# A three-helix minibinder on an MPN domain

The target is an MPN domain-containing protein from Alphaproteobacteria, possibly just one domain of it. The binder is a 66-residue minibinder made of three helices. Every structure and every outcome below is computed, not measured, so whether any of these designs really binds is unknown.

Target sequence: MILVNEKVINGIKYNANLTFPNECCGFLSGKRRKQLLNIDKYHPCENISNLPKQEFKINPVCHIKLQKKLRSLDREVIGVYHSHPNGALELSKKDIYYFGDNNLLWFIIALLDANKSNVIAYMKKNDIKEKFMTCEYNIKYE

Starting binder sequence: MFDDDDEDVRPARELLERAREELRRRGLEVSDEEAADAMSAWLGGRYDDVEAFADHIEEFLRRHGR

Backbone model:
Amino acid sequence: MILVNEKVINGIKYNANLTFPNECCGFLSGKRRKQLLNIDKYHPCENISNLPKQEFKINPVCHIKLQKKLRSLDREVIGVYHSHPNGALELSKKDIYYFGDNNLLWFIIALLDANKSNVIAYMKKNDIKEKFMTCEYNIKYE
Amino acid sequence: MFDDDDEDVRPARELLERAREELRRRGLEVSDEEAADAMSAWLGGRYDDVEAFADHIEEFLRRHGR
Repeated sequence: MILVNEKVINGIKYNANLTFPNECCGFLSGKRRKQLLNIDKYHPCENISNLPKQEFKINPVCHIKLQKKLRSLDREVIGVYHSHPNGALELSKKDIYYFGDNNLLWFIIALLDANKSNVIAYMKKNDIKEKFMTCEYNIKYE
Repeated sequence: MFDDDDEDVRPARELLERAREELRRRGLEVSDEEAADAMSAWLGGRYDDVEAFADHIEEFLRRHGR
């Protein structure tokens, strides 16, 4: 089961709107317990792509700094997120090929219009290399 | 590429340097720019696993034109 705090969903939507028309990106963190992924924080990272309206590249300093911080807190990176300012809902084959195989959940924020966005999650399909499929998540309201 | 005086940058710079040393032992010379690009794409790795990062750099370069 994937559980995502409401503040995380609202935060990544805010991040996507703030950087429009550029893609935003970052990481999601939380705790893993047996069959429960509990995502309760998001961590924006700089998009260092030369073509930020249509692609993203995560500043590696942001990623490594986050890993170092989480190491002491018994927490882990569970997912990655990025936005599609053009409204596309799909995790692109181009991004999958560029980033290669990984076990992170992928969250896409599709900007549908000025006040509306959809957040879709992807997960690795049955340990098949570089194959991802949509997955459901539940929002935790606090 | 990475500012030596920035405490936040030091772990990334150290990982890059160690991975380049490992690749050099494997007979592969990699530029700072190539290694940094590969690091940006390395979503599933841990910052302290130098051999895994070196493996990732080789695969990344193979896929992207080297």

In the starting model, the binder covers a target helix running from P60 to R71 and a neighboring tyrosine-rich stretch, Y97 to F99. Binder helix 1 lies by the first of these, where D8 forms a salt bridge with target K65. Helix 2 places M39 against target P60 and I64. In the loop that follows, L43 fills a greasy spot formed by target F27, V80 and F99, while Y47 rests on I64 and Q67. On helix 3, F60, R63 and H64 cover target Y97 and Y98, and R63 also pairs with target E130.

## The loop after helix 2, and the target's P60 edge

Trial 1 is Y47L, in the binder's loop. Relative to the running best, Y47L is predicted to make the binder an equivalent binder of the target. Tyrosine touches target I64 and Q67, and its backbone hydrogen-bonds to Q67. Leucine keeps all of this and adds H63. Probably either side chain is greasy enough here. The starting design remains the running best.

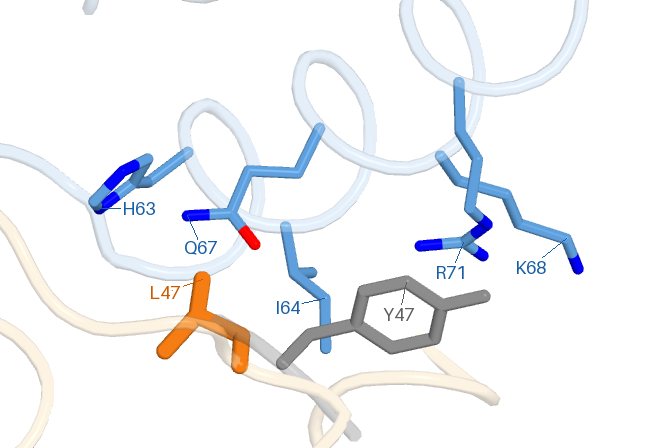
Close-up of Y47L, with the old side chain in gray, the new one in orange and target residues H63, I64, Q67, K68 and R71 in blue. These views use one predicted model apiece and draw its polar contacts as dashes; the text goes by what most predictions agree on, which may be fewer bonds.

Trial 2 is S40V + H56F, on helices 2 and 3. Where S40V + H56F is made, this binder's predicted affinity climbs. S40's side chain hydrogen-bonds to the backbone of target I58; V40 gives that up and leans on K57 and P60 instead. H56 has no steady contact, and F56 only brushes target F99. Extra nonpolar contact may help, but the pair doesn't show which replacement matters. Both are carried forward.

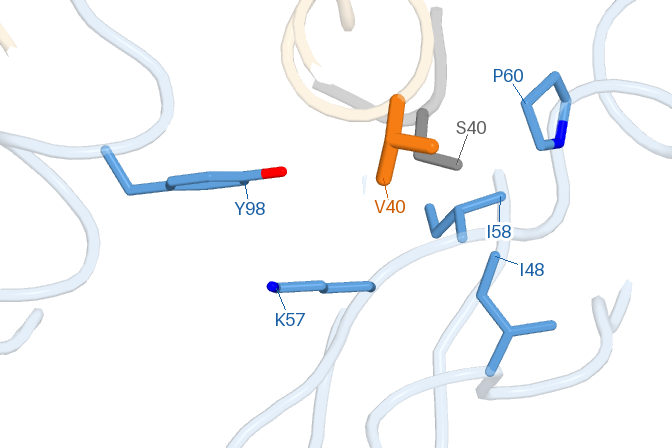
Close-up of S40V with target residues I48, K57, I58, P60 and Y98.

Trial 3 is M1L + V40S + Y47M. For the binder in complex with the target, the M1L + V40S + Y47M variant is predicted to be an affinity-reducing change. L1 loses a faint touch on target I48. S40 regains the hydrogen bond to I58's backbone but leaves K57 and P60. M47 still covers I64 and Q67, yet loses H63 and the backbone hydrogen bond to Q67. The lost contacts around P60 and H63 plausibly outweigh new bonds from D37 to target K57 and Y98. The running best stands.

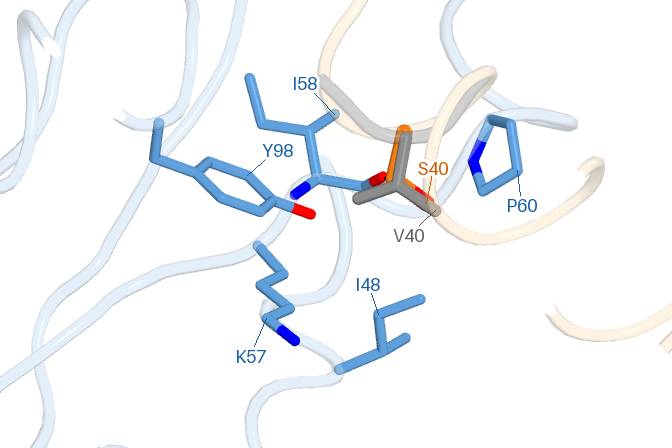
Close-up of V40S with target residues I48, K57, I58, P60 and Y98.

## Across the three helices, from I64 to Y98

Trial 4 is P11Y + D32E + D37E, on helices 1 and 2. If P11Y + D32E + D37E is tested, it is expected to come out ahead of the running best. Y11 keeps P11's contact with target I64, and position 32 touches nothing steadily before or after. D37 only grazes target Y98, whereas E37 sits firmly against it and adds a backbone hydrogen bond. Glutamate's extra length may help it reach, though the three replacements can't be separated. All three are carried forward.

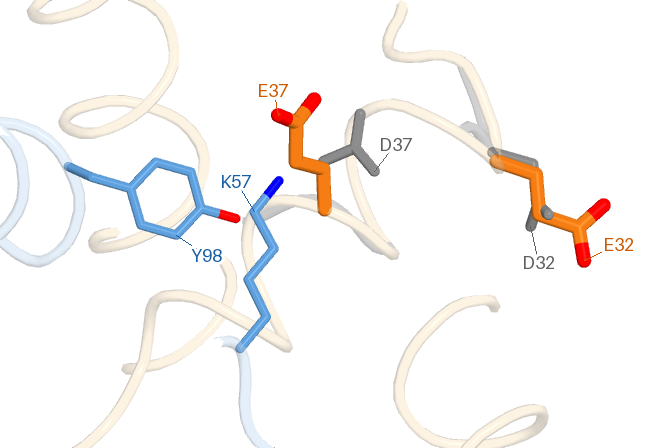
Close-up of D37E and D32E with target residues K57 and Y98.

Trial 5 is E14S + F56H + H64L, on helices 1 and 3. The E14S + F56H + H64L variant is predicted to keep the affinity of the running best. Position 14 has no steady contact either way, and H56 loses only F56's light touch on target F99. L64 still covers target Y97 and Y98, as H64 does, probably because leucine's nonpolar surface also suits the tyrosines. The running best is unchanged.

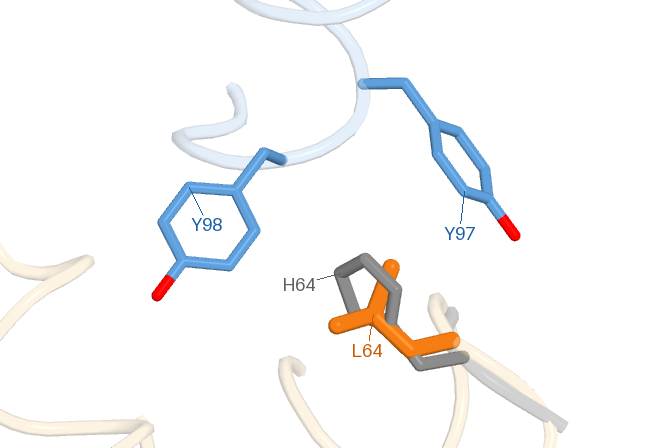
Close-up of H64L with target residues Y97 and Y98.

Trial 6 is G45V + F60T, joining the loop and helix 3. Relative to the running best, G45V + F60T is predicted to make the binder a far poorer binder of the target. G45's backbone hydrogen bond to target Q67 disappears, leaving V45 with a glancing touch. F60 covers target Y98; T60 reaches nothing steadily. Threonine is probably too small and polar to replace the phenylalanine, but the blame can't be divided. The running best stays.

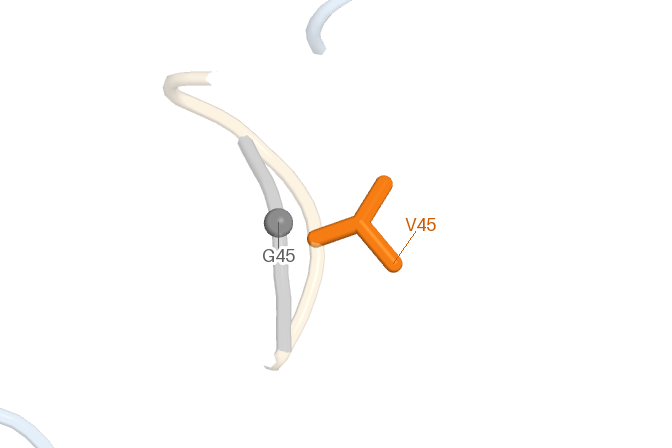
Close-up of G45V, with no target residue close enough to be drawn.

Trial 7 is V40D, alone on helix 2. Where V40D is made, this binder's predicted affinity is preserved. V40 touches target K57 and P60, while D40 keeps only P60. Elsewhere, Y11 reaches target K68, L15 reaches I64 and Y47 hydrogen-bonds to H63, which may offset the loss. The running best keeps its valine.

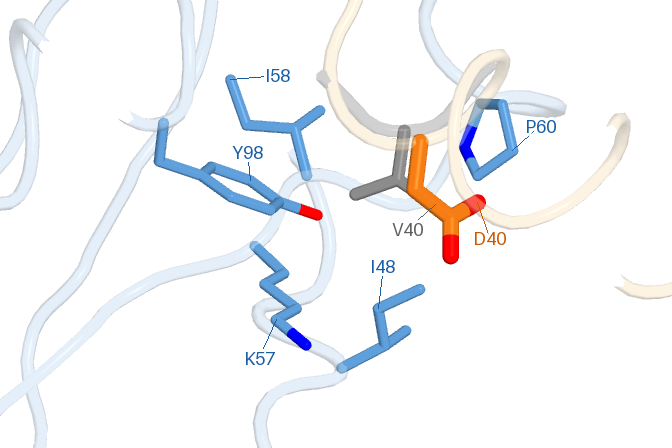
Close-up of V40D with target residues I48, K57, I58, P60 and Y98.

Trial 8 is L43V + R63L + H64V. For the binder in complex with the target, the L43V + R63L + H64V variant is predicted to be an affinity-reducing change. V43 actually gains contacts, including target Y98. But L63 gives up R63's hydrogen bonds to Y97 and Y98 and its salt bridge with E130, and V64 loses both tyrosines. The whole binder also shifts. Uncharged leucine can't pair with E130, which probably contributes. The running best stands.

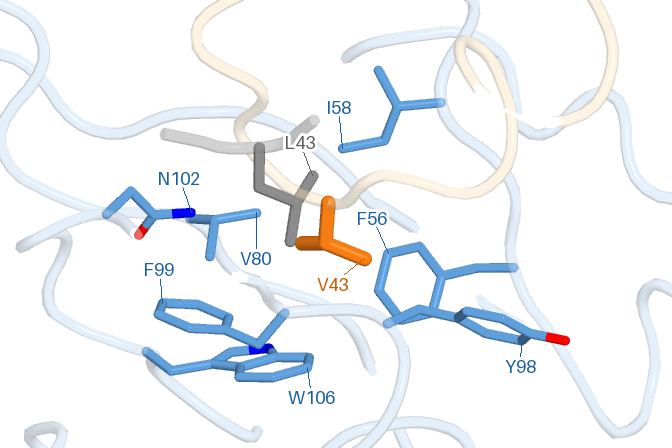
Close-up of L43V with target residues F56, I58, V80, Y98, F99, N102 and W106.

## Helix 1's charged edge and the tyrosine patch

Trial 9 is D8S, alone on helix 1. If D8S is tested, it is expected to come out level with the running best. D8 lies against target K65 and now forms its salt bridge with K68. S8 has no charge to offer and merely skims V61, I64 and K65. The salt bridge, then, seems to add little overall. D8 stays in the running best.

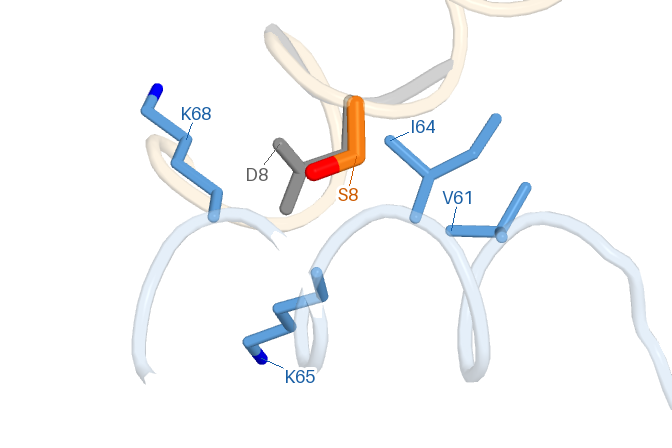
Close-up of D8S with target residues V61, I64, K65 and K68.

Trial 10 is E37R + F60L + R63L. The E37R + F60L + R63L variant is predicted to lose affinity for the target. R37 barely reaches target Y98, where E37 holds it by contact and a backbone hydrogen bond. L60 loses Y98 altogether, and L63 loses R63's bonds to Y97, Y98 and E130. Losing so much of the tyrosine patch at once is a likely cause. The running best is kept.

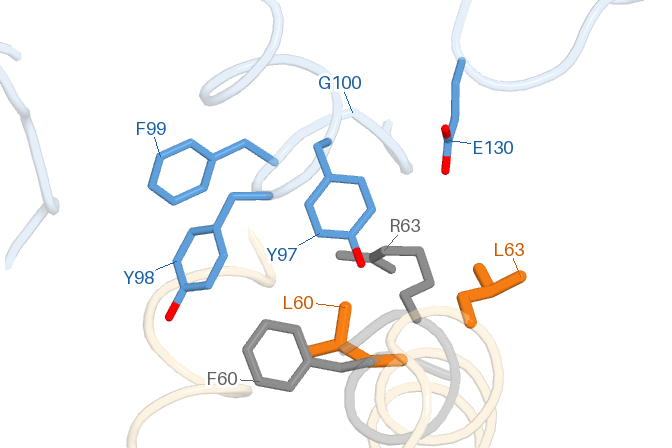
Close-up of R63L and F60L with target residues Y97, Y98, F99, G100 and E130.

Trial 11 is G45S + F60L. Relative to the running best, G45S + F60L is predicted to make the binder a far poorer binder of the target. S45 loses the backbone hydrogen bond to target Q67, and L60 loses Y98. H64 drops Y98 too, and R46 ends up near target R71, where like charges should repel. As both positions change together, neither can be singled out. The running best remains.

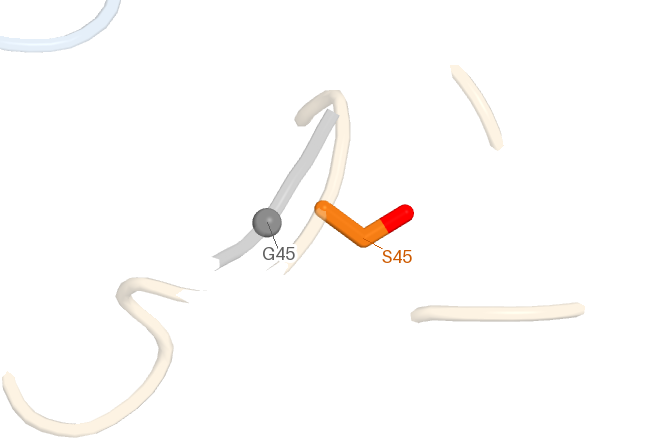
Close-up of G45S, with no target residue close enough to be drawn.

Trial 12 is D8W + V9Y + F56M. Where D8W + V9Y + F56M is made, this binder's predicted affinity is preserved. W8 trades the salt bridge for broad contact with target V61, I64, K65 and K68. Y9 keeps only a trace of V9's hold on V61, and M56 loses its faint touch on F99. Tryptophan's large surface may compensate for what is lost. Nothing is carried forward.

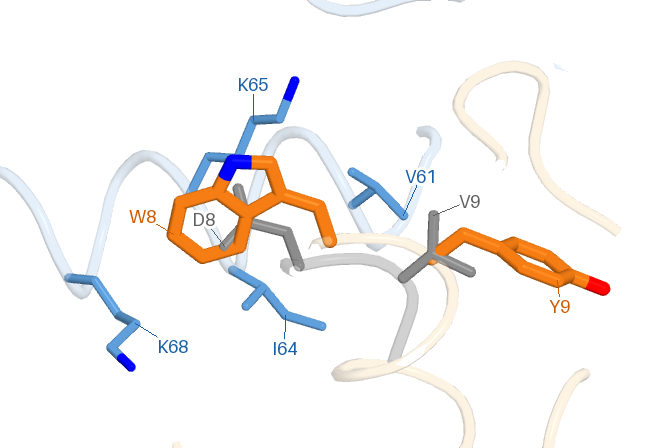
Close-up of D8W and V9Y with target residues V61, I64, K65 and K68.

Trial 13 is D8A, alone. For the binder in complex with the target, the D8A variant is predicted to be an affinity-neutral change. A8 still rests on target K65 but can't form the salt bridge with K68. V9 also loses V61, while Y47 gains a hydrogen bond to H63. As with serine, the missing charge appears to cost little. The running best keeps D8.

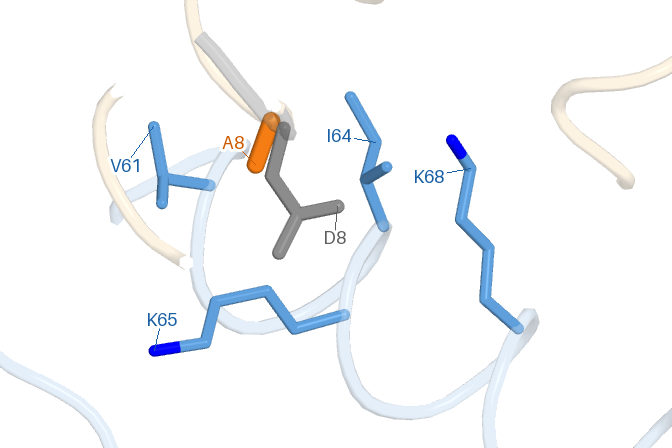
Close-up of D8A with target residues V61, I64, K65 and K68.

Trial 14 is A41N + Y47S. If A41N + Y47S is tested, it is expected to come out behind the running best. N41 keeps target Y98 but loses F99. S47 hydrogen-bonds to Q67 yet abandons the packing against H63, I64 and Q67. Small, polar serine is probably a poor substitute for tyrosine's bulk, though A41N may share the blame. The running best is unchanged.

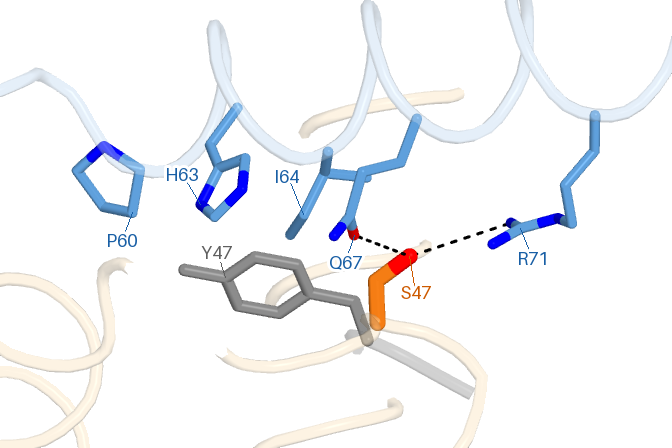
Close-up of Y47S with target residues P60, H63, I64, Q67 and R71.

## From P60 to the N102 loop

Trial 15 is A36Y, alone on helix 2. The A36Y variant is predicted to gain affinity for the target. A36 has no steady contact, while Y36 lies against target P60. F2 also settles on V61, and Y11 on K68. An aromatic ring is a natural partner for proline, which probably explains the gain. A36Y is carried forward.

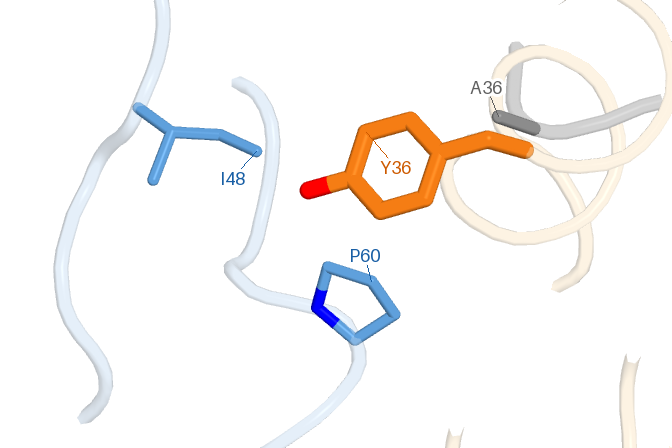
Close-up of A36Y with target residues I48 and P60.

Trial 16 is V9Y + A41T + G44L. Relative to the running best, V9Y + A41T + G44L is predicted to make the binder a far poorer binder of the target. Y9 keeps V61 and gains a hydrogen bond to target N59, T41 swaps Y98 for F99, and L44 firms up G44's light touch on N102 and L104. Elsewhere, M39 loses I64 and Y47 its backbone hydrogen bond to Q67. These contacts don't fully explain so large a drop. The running best stands.

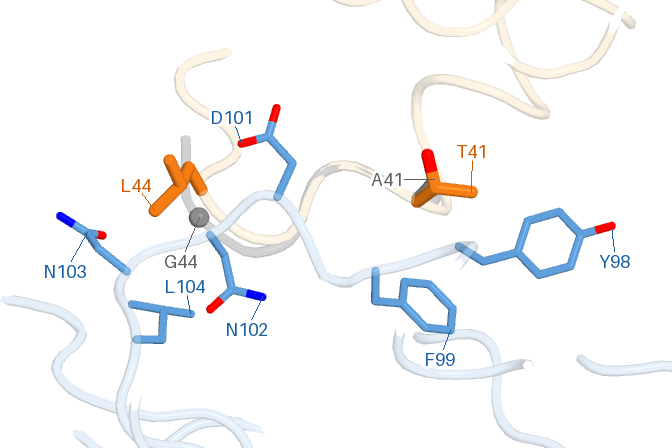
Close-up of G44L and A41T with target residues Y98, F99, D101, N102, N103 and L104.

Trial 17 is V9T + A41M + Y47L. Where V9T + A41M + Y47L is made, this binder's predicted affinity is preserved. T9 only grazes target V61, and M41 still covers Y98. L47 loses Y47's hydrogen bond to H63 and its packing on Q67, but keeps H63, I64 and the backbone hydrogen bond. That retained nonpolar contact may be enough. The running best stays.

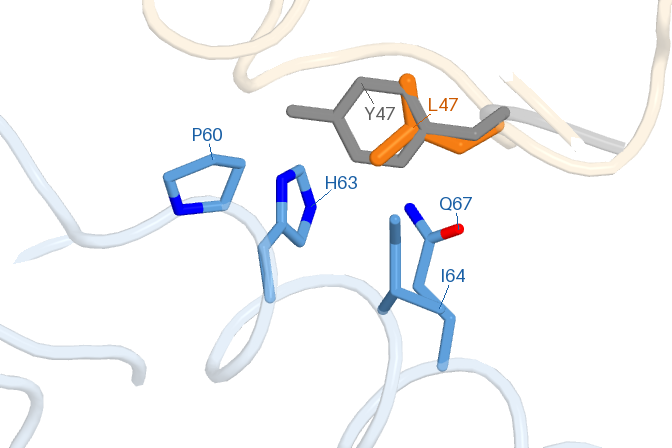
Close-up of Y47L with target residues P60, H63, I64 and Q67.

Trial 18 is V40W + L43M + G44Y. For the binder in complex with the target, the V40W + L43M + G44Y variant is predicted to be an affinity-reducing change. W40 leaves target P60 for Y98 and F99, M43 loses F27 but touches more residues overall, and Y44 presses on D101, N102 and L104. Yet A41 loses Y98, and R63 its backbone hydrogen bond to Y97. With so much contact gained, the contacts alone don't explain the result. The running best is not replaced.

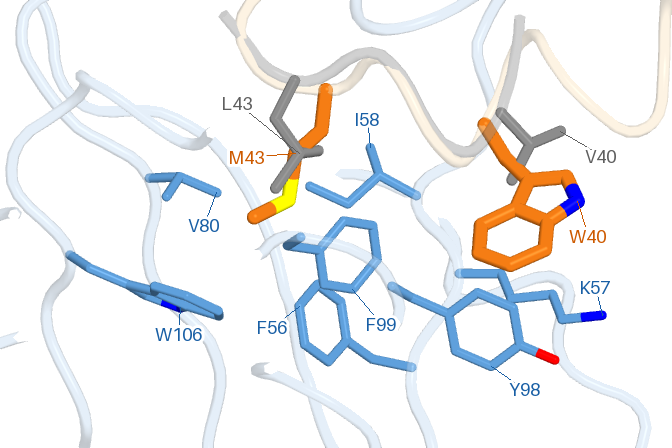
Close-up of L43M and V40W with target residues F56, K57, I58, V80, Y98, F99 and W106.

## The overall best design

The best design is the one reached with A36Y. It combines P11Y, D32E, A36Y, D37E, S40V and H56F, and is predicted to be a far better binder than the start.

Final binder sequence: MFDDDDEDVRYARELLERAREELRRRGLEVSEEEAYEAMVAWLGGRYDDVEAFADFIEEFLRRHGR

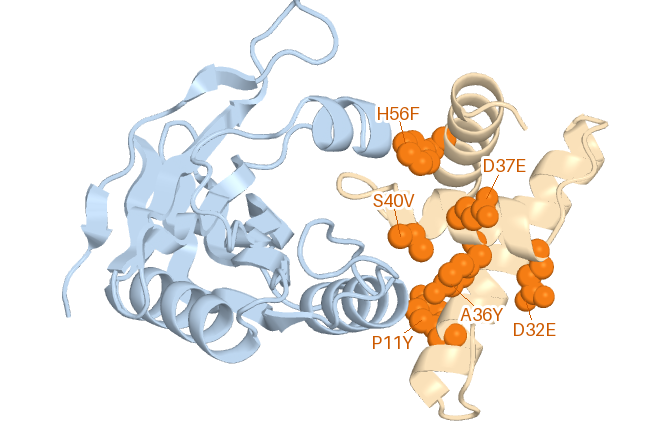
The whole final complex, with the target in pale blue, the binder in pale orange and side chains that differ from the start as orange spheres.

## What this target wants from a binder

The predictions favor a nonpolar and aromatic surface along target P60 to Q67. Tyrosine at binder position 36 is the clearest lesson, since it wins alone by covering P60. Position 47 wants a sizeable greasy side chain: tyrosine and leucine both hold up, while methionine and serine appear only in losing combinations.

Around target Y97 and Y98, the predictions favor keeping F60 and R63. Every replacement tried there falls in a losing combination, so the case is strong but not isolated. Position 64 accepts leucine, at least in company. L43 suits the pocket by F27, V80 and F99, and neither valine nor methionine shows an advantage.

G45 is best left as glycine, keeping its backbone hydrogen bond to Q67, although both of its replacements came with a change at F60. Bulk at G44 is also suspect, again only from combinations.

Some positions are forgiving. Position 8 tolerates serine and alanine, so its salt bridge looks optional, and position 40 takes valine or aspartate equally well. What to avoid is stripping contact from the tyrosine patch, putting small polar groups where tyrosine 47 packs, and assuming that more contacts always mean tighter predicted binding.